Engineer: The target is an anti-sigma factor antagonist from Halodesulfovibrio: MKVTFEKKGVVGMLHADGSLDASTAQQFEVLCMEHIDEMALKIVINFEKVSYISSAGLRSILILMKKVKMKQGELVFANLSSTVYDVFKISGFISILRIEDSLQDAITSLEA

The starting nanobody, numbered sequentially, is: EVQLVESGGGLVQAGGSLRLSCVASGIGANLDSMAWYRQPPGNERDWVATIFDEDIIYADSVKGRFTVSRDNAKNTLYLQMNSLEPEDTATYYCWDLDKKIWGQGTLVTVSS

This is the structural model for those sequences.
Amino acid sequence: MKVTFEKKGVVGMLHADGSLDASTAQQFEVLCMEHIDEMALKIVINFEKVSYISSAGLRSILILMKKVKMKQGELVFANLSSTVYDVFKISGFISILRIEDSLQDAITSLEA
Amino acid sequence: EVQLVESGGGLVQAGGSLRLSCVASGIGANLDSMAWYRQPPGNERDWVATIFDEDIIYADSVKGRFTVSRDNAKNTLYLQMNSLEPEDTATYYCWDLDKKIWGQGTLVTVSS
Repeated sequence: MKVTFEKKGVVGMLHADGSLDASTAQQFEVLCMEHIDEMALKIVINFEKVSYISSAGLRSILILMKKVKMKQGELVFANLSSTVYDVFKISGFISILRIEDSLQDAITSLEA
Repeated sequence: EVQLVESGGGLVQAGGSLRLSCVASGIGANLDSMAWYRQPPGNERDWVATIFDEDIIYADSVKGRFTVSRDNAKNTLYLQMNSLEPEDTATYYCWDLDKKIWGQGTLVTVSS
């Protein structure tokens, strides 16, 4: 699991690359929080290169969402594959997360 | 090999309570990551709640009225439904997020 960071204005973008499962979930959380702790309250996580997510991955996302909320930040997910989107849907995460089709839509939603 | 069987459905008056059970059986059965869904007559399945180990998330429509619990010794997932309303009428299903299997469902009817 790799997570890279770039900033566009006040929005921080995290690009996740790899599977999000029991062996990578903690690494994903730590890498995301390293950048989130340093910076912005407006965060986009790009899932374009995330092809698989397990229940352990879903739990790491829940933990991440709670940590961002504690800092009074905003978190938006973008570029979910149909497979990952279906997992978010069946688990109920569609009802509790902010999700956009593209990075630009996610950035726009945070700048509004 | 893994099977989920829901039970405990029935007819109950509005304001009443009911507890549903979902028993997981077969080689490899566990309750690590589970969800409850419901399908109102003539509608699609709606998400009710998801449990990950010790974390539980609920749909807004049931939050505060429904409680998920489990007994790992009995491989049984429970849904305690309180303050039932006619809109809670549905067939209730449990779902295993990891094994991607549904139970056969148990019908709950809430009369006014």

Analyst: Every structure and outcome here is predicted by a model, and none is measured.

Engineer: The first candidate has T50→S and I57→F in the binder's CDR2. T50 hydrogen-bonds to the backbone of target S91, and I57 rests against target L62, F93 and I96. What happens?

Analyst: It ranks about the same, so the starting design stays. Serine keeps the hydroxyl and its bond, while phenylalanine covers the same hydrophobic patch plus target G92. Both edits seem to preserve the essential chemistry.

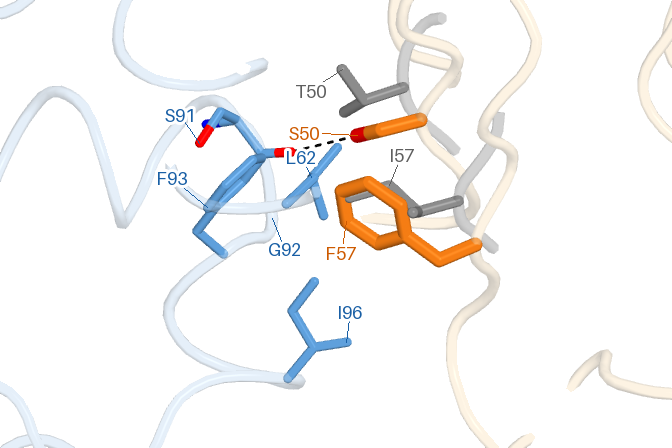
T50→S and I57→F by target L62, S91, G92, F93 and I96, with old side chains gray, new ones orange and target residues blue. In every panel, a dashed line is a polar contact in that particular model; the text counts only contacts that most of the models share.

Engineer: What about A35→W in CDR1 with L97→G in CDR3? A35 grazes target I90, and L97 lies against target S91.

Analyst: Computed binding drops sharply, and the binder has no reliable placement. Tryptophan may crowd the interface, or glycine may leave a hollow.

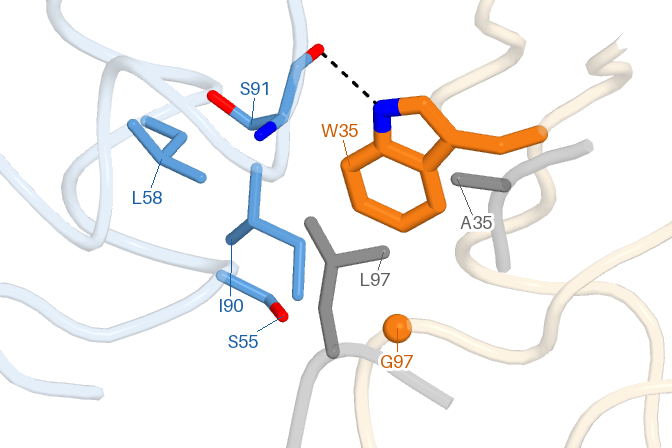
A35→W and L97→G near target S55, L58, I90 and S91.

Engineer: And I57→V with L97→D, changing the residues against the target's hydrophobic patch and S91?

Analyst: That ranks far worse, with no trustworthy pose. Valine has less reach, and burying aspartate's charge could be costly, but the effects aren't separable here.

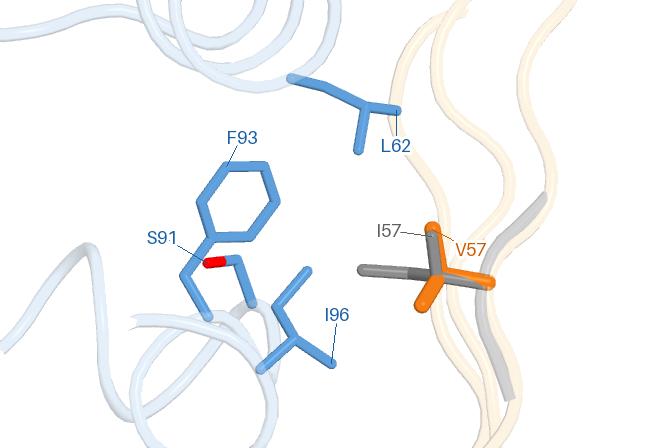
I57→V, laid onto the earlier pose, with target L62, S91, F93 and I96.

Engineer: Next come S33→A in CDR1 and W95→Y in CDR3. S33 hydrogen-bonds to target S55, and W95 leans on target I90.

Analyst: This ranks better and becomes the best design so far. A33 only brushes target S55, Y95 still meets target I90, and binder L97 now reaches I90 too. The smaller ring may let the loop settle closer, though either edit could be responsible.

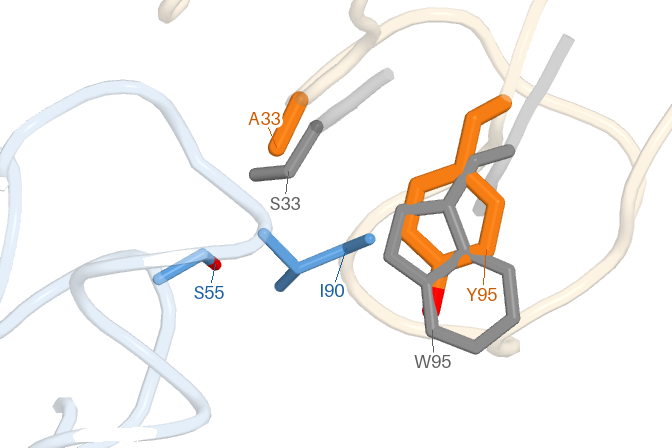
S33→A and W95→Y beside target S55 and I90.

Engineer: From there, how do T50→F and L97→Y fare? T50 bonds to the target's S91 backbone, and L97 touches target I90 and S91.

Analyst: The pair is computed to be strongly unfavorable, leaving the binder's position uncertain. Phenylalanine cannot make that hydrogen bond, and either ring might be too bulky.

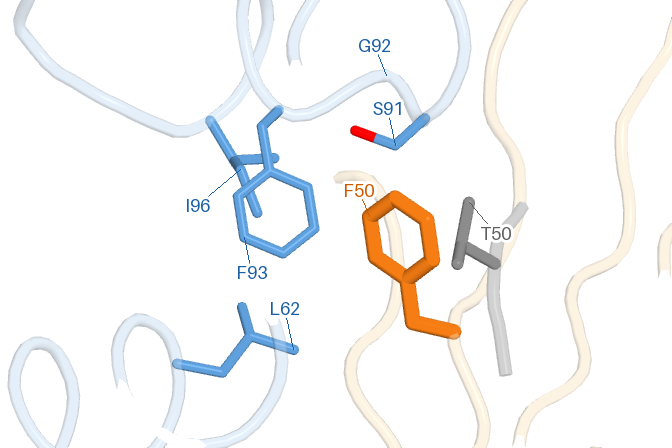
T50→F near target L62, S91, G92, F93 and I96.

Engineer: Consider F52→Q in CDR2 with D98→N in CDR3. F52 contacts target L58, R59 and F93, and D98 hydrogen-bonds to target S55.

Analyst: Computed binding goes down. N98 keeps its bond. Q52 bonds to the target's S55 backbone and touches R59 and L62, but leaves L58 and F93. Lost hydrophobic contact is a plausible cause, though the charge removed at binder position 98 may matter too.

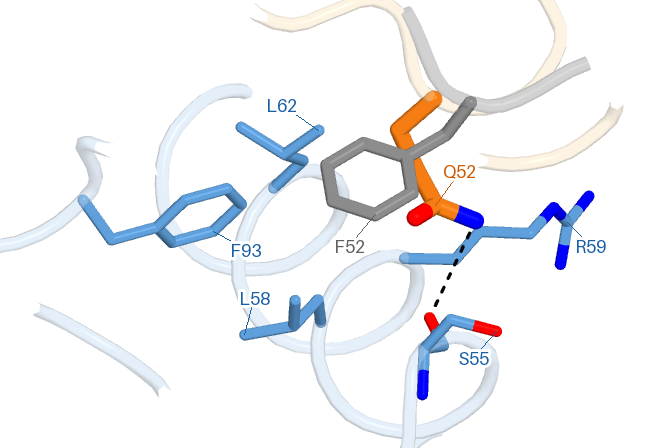
F52→Q among target S55, L58, R59, L62 and F93.

Engineer: Suppose F52→Y, at that same site, comes with D55→W. Binder D55, in CDR2, touches target L62 and forms a salt bridge with K66.

Analyst: It ranks far worse. Y52 gains target L62 but loses F93, while W55 spreads over target R59, L62, I63 and K66 without a salt bridge. The extra surface may not repay the lost charge pair, or tyrosine's hydroxyl may fit poorly.

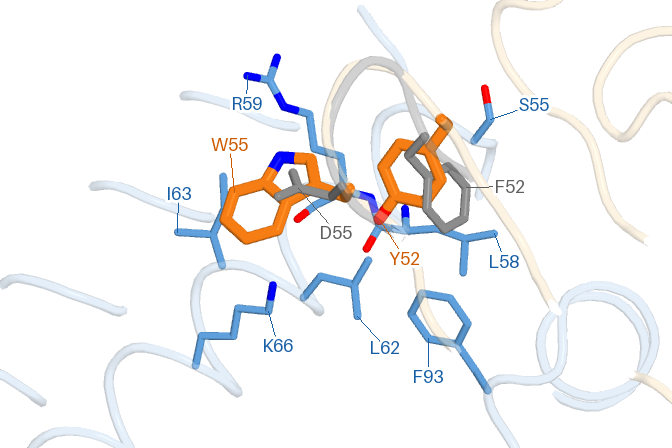
F52→Y and D55→W with target S55, L58, R59, L62, I63, K66 and F93.

Engineer: What of F52→A and L97→R, replacing the side chains against target L58, R59 and F93, and against I90 and S91?

Analyst: Computed binding falls steeply, and no dependable pose emerges. Alanine probably leaves a gap, and arginine brings charge to a largely nonpolar spot. Either might suffice.

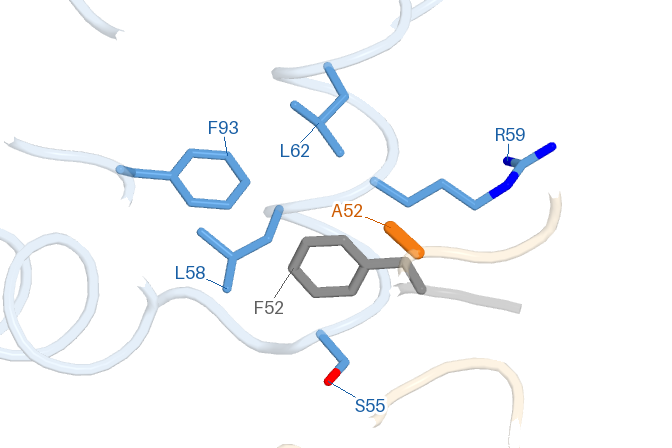
F52→A near target S55, L58, R59, L62 and F93.

Engineer: How about T50→D alone, at the hydrogen bond to the target's S91 backbone?

Analyst: It is computed to be unfavorable. D50 touches S91 without bonding, and neighboring binder residues lose contact with target L62, S95 and I96. Threonine and serine can donate a hydrogen bond and charged aspartate cannot, which likely explains it.

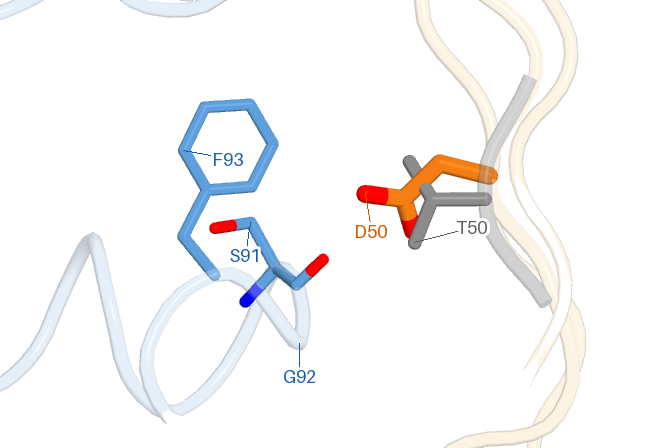
T50→D beside target S91, G92 and F93.

Engineer: Take D53→T and D55→E in CDR2. D53 forms a salt bridge with target R59, while D55 pairs with target K66 and touches L62.

Analyst: Computed binding goes up, making this the best design so far. T53 hardly reaches target R59, but E55 takes over that salt bridge and lies along R59 and L62. Glutamate's extra length may help, though neither edit is isolated.

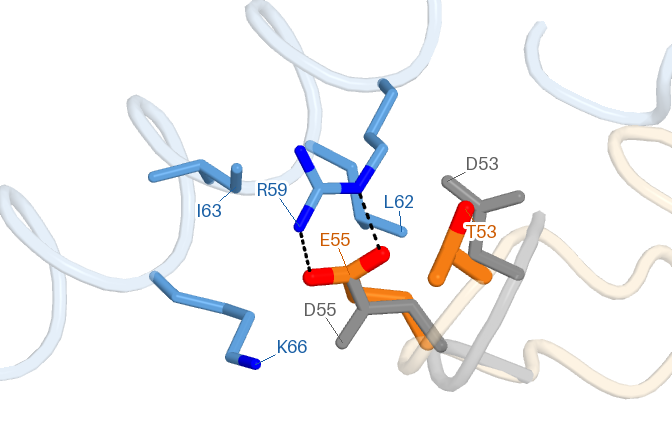
D53→T and D55→E facing target R59, L62, I63 and K66.

Engineer: On that design, what do E55→D and I57→L do? E55 pairs with target R59, and I57 covers target L62, F93 and I96.

Analyst: The candidate ranks worse. D55 returns to target K66, and both L57 and binder F52 lose target L62. Thinner coverage of that leucine may be the cost.

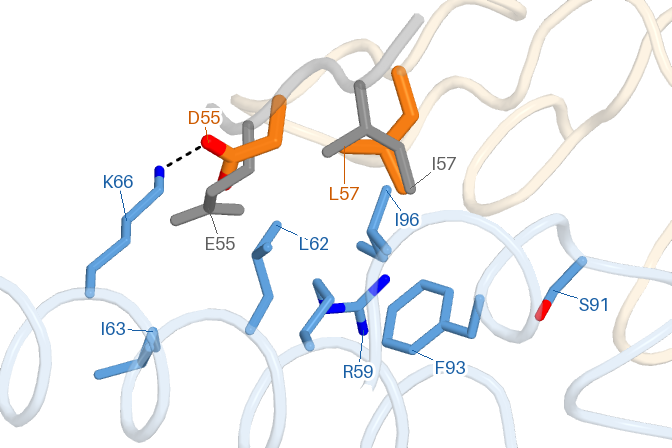
E55→D and I57→L with target R59, L62, I63, K66, S91, F93 and I96.

Engineer: And I57→V with L97→I? I57 sits on that same patch, and L97 on target I90 and S91.

Analyst: Together they are computed to be unfavorable. V57 retains only target I96, while I97 loses target I90 and just skims S55, L58 and S91. Both are still hydrophobic, so reach and shape probably matter.

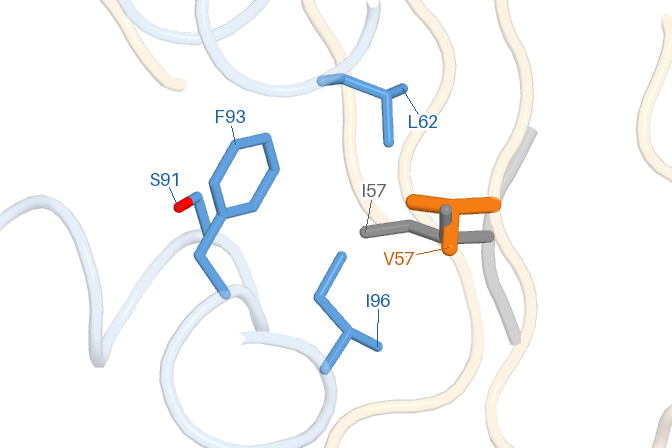
I57→V near target L62, S91, F93 and I96.

Engineer: What if D98→H alone replaces the hydrogen-bond partner of target S55?

Analyst: Computed binding goes down. Histidine makes only faint contact with that serine, and binder F52 loses touch with it. The missing hydrogen bond is the likely reason.

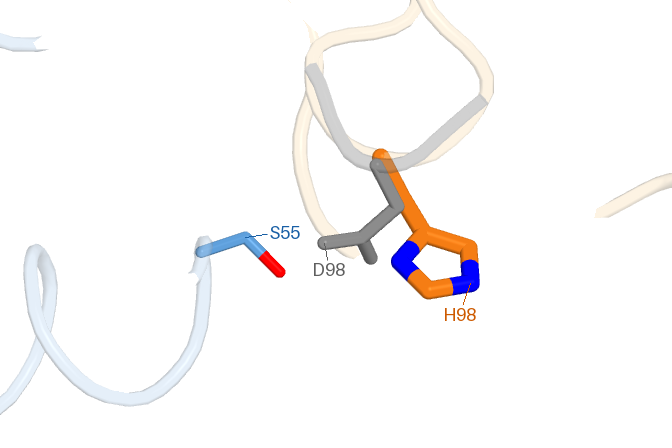
D98→H beside target S55.

Engineer: How does Y95→S do, where the tyrosine rests on target I90?

Analyst: It ranks worse. Serine makes no lasting contact with the target, suggesting that this position needs a large side chain, like tyrosine or tryptophan, to reach I90.

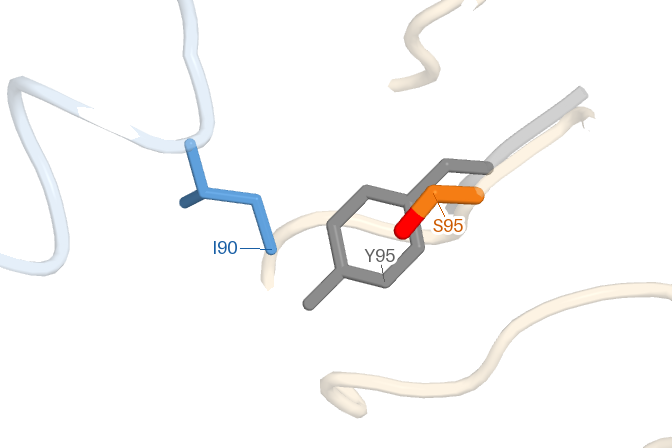
Y95→S near target I90.

Engineer: And L97→Q by itself, where leucine meets target I90 and S91?

Analyst: That is computed to be strongly unfavorable. Q97 hydrogen-bonds to target S91 but loses I90, and binder E55 shifts from target R59 to K66. The new bond apparently cannot replace leucine's nonpolar fit, consistent with every candidate that changes this position.

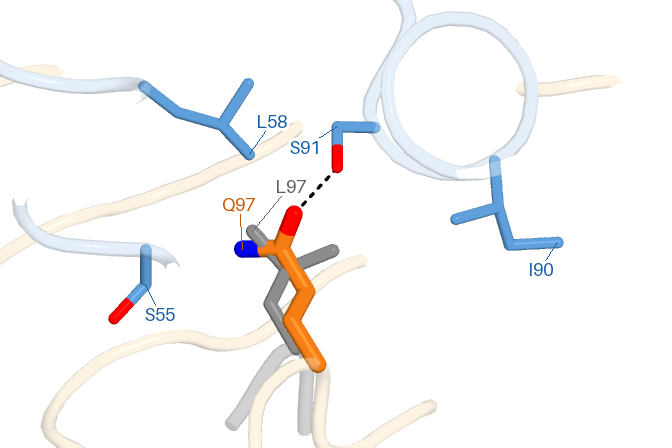
L97→Q among target S55, L58, I90 and S91.

Engineer: What about F52→I? The ring now contacts target S55, L58, R59, L62 and F93.

Analyst: It ranks better and is carried forward. I52 keeps all those partners except L62. Binder W47 gains target I96, T53 settles against target R59, and E55 switches to target K66. A compact hydrophobic side chain may let its neighbors fit more closely.

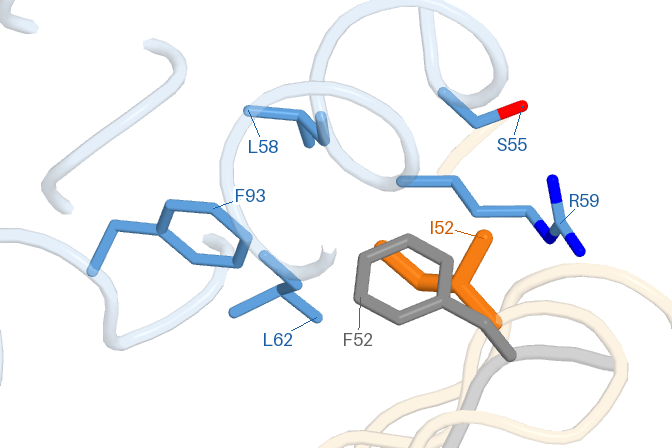
F52→I among target S55, L58, R59, L62 and F93.

Engineer: Which design is best overall?

Analyst: That one, carrying S33→A, F52→I, D53→T, D55→E and W95→Y. It ranks far better than the start, and its interface is predicted with confidence: EVQLVESGGGLVQAGGSLRLSCVASGIGANLDAMAWYRQPPGNERDWVATIITEEIIYADSVKGRFTVSRDNAKNTLYLQMNSLEPEDTATYYCYDLDKKIWGQGTLVTVSS

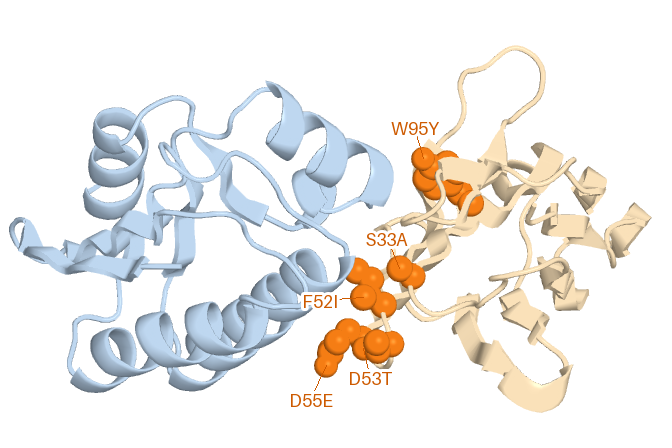
The final complex, with the target pale blue, the binder pale orange and the changed side chains as orange spheres.

Engineer: So what does this target want from a binder?

Analyst: The predictions favor hydrophobic cover for its helices: isoleucine at binder 52 against target L58 and F93, isoleucine or perhaps phenylalanine at 57 against L62, F93 and I96, and an aromatic at 95 with leucine at 97 around I90. Binder framework residues Y37, W47 and W102 complete that surface, with Y37 and W47 also bonding to the target's backbone.

They also favor a small hydroxyl side chain at binder 50 for the target's S91 backbone, and aspartate at 98 for target S55. In the final model, binder T53 and E54 engage target R59, and E55 pairs with K66. They argue against replacing binder L97, shrinking position 95 to serine, putting a charge at 50, or trading hydrophobic contact for an extra hydrogen bond.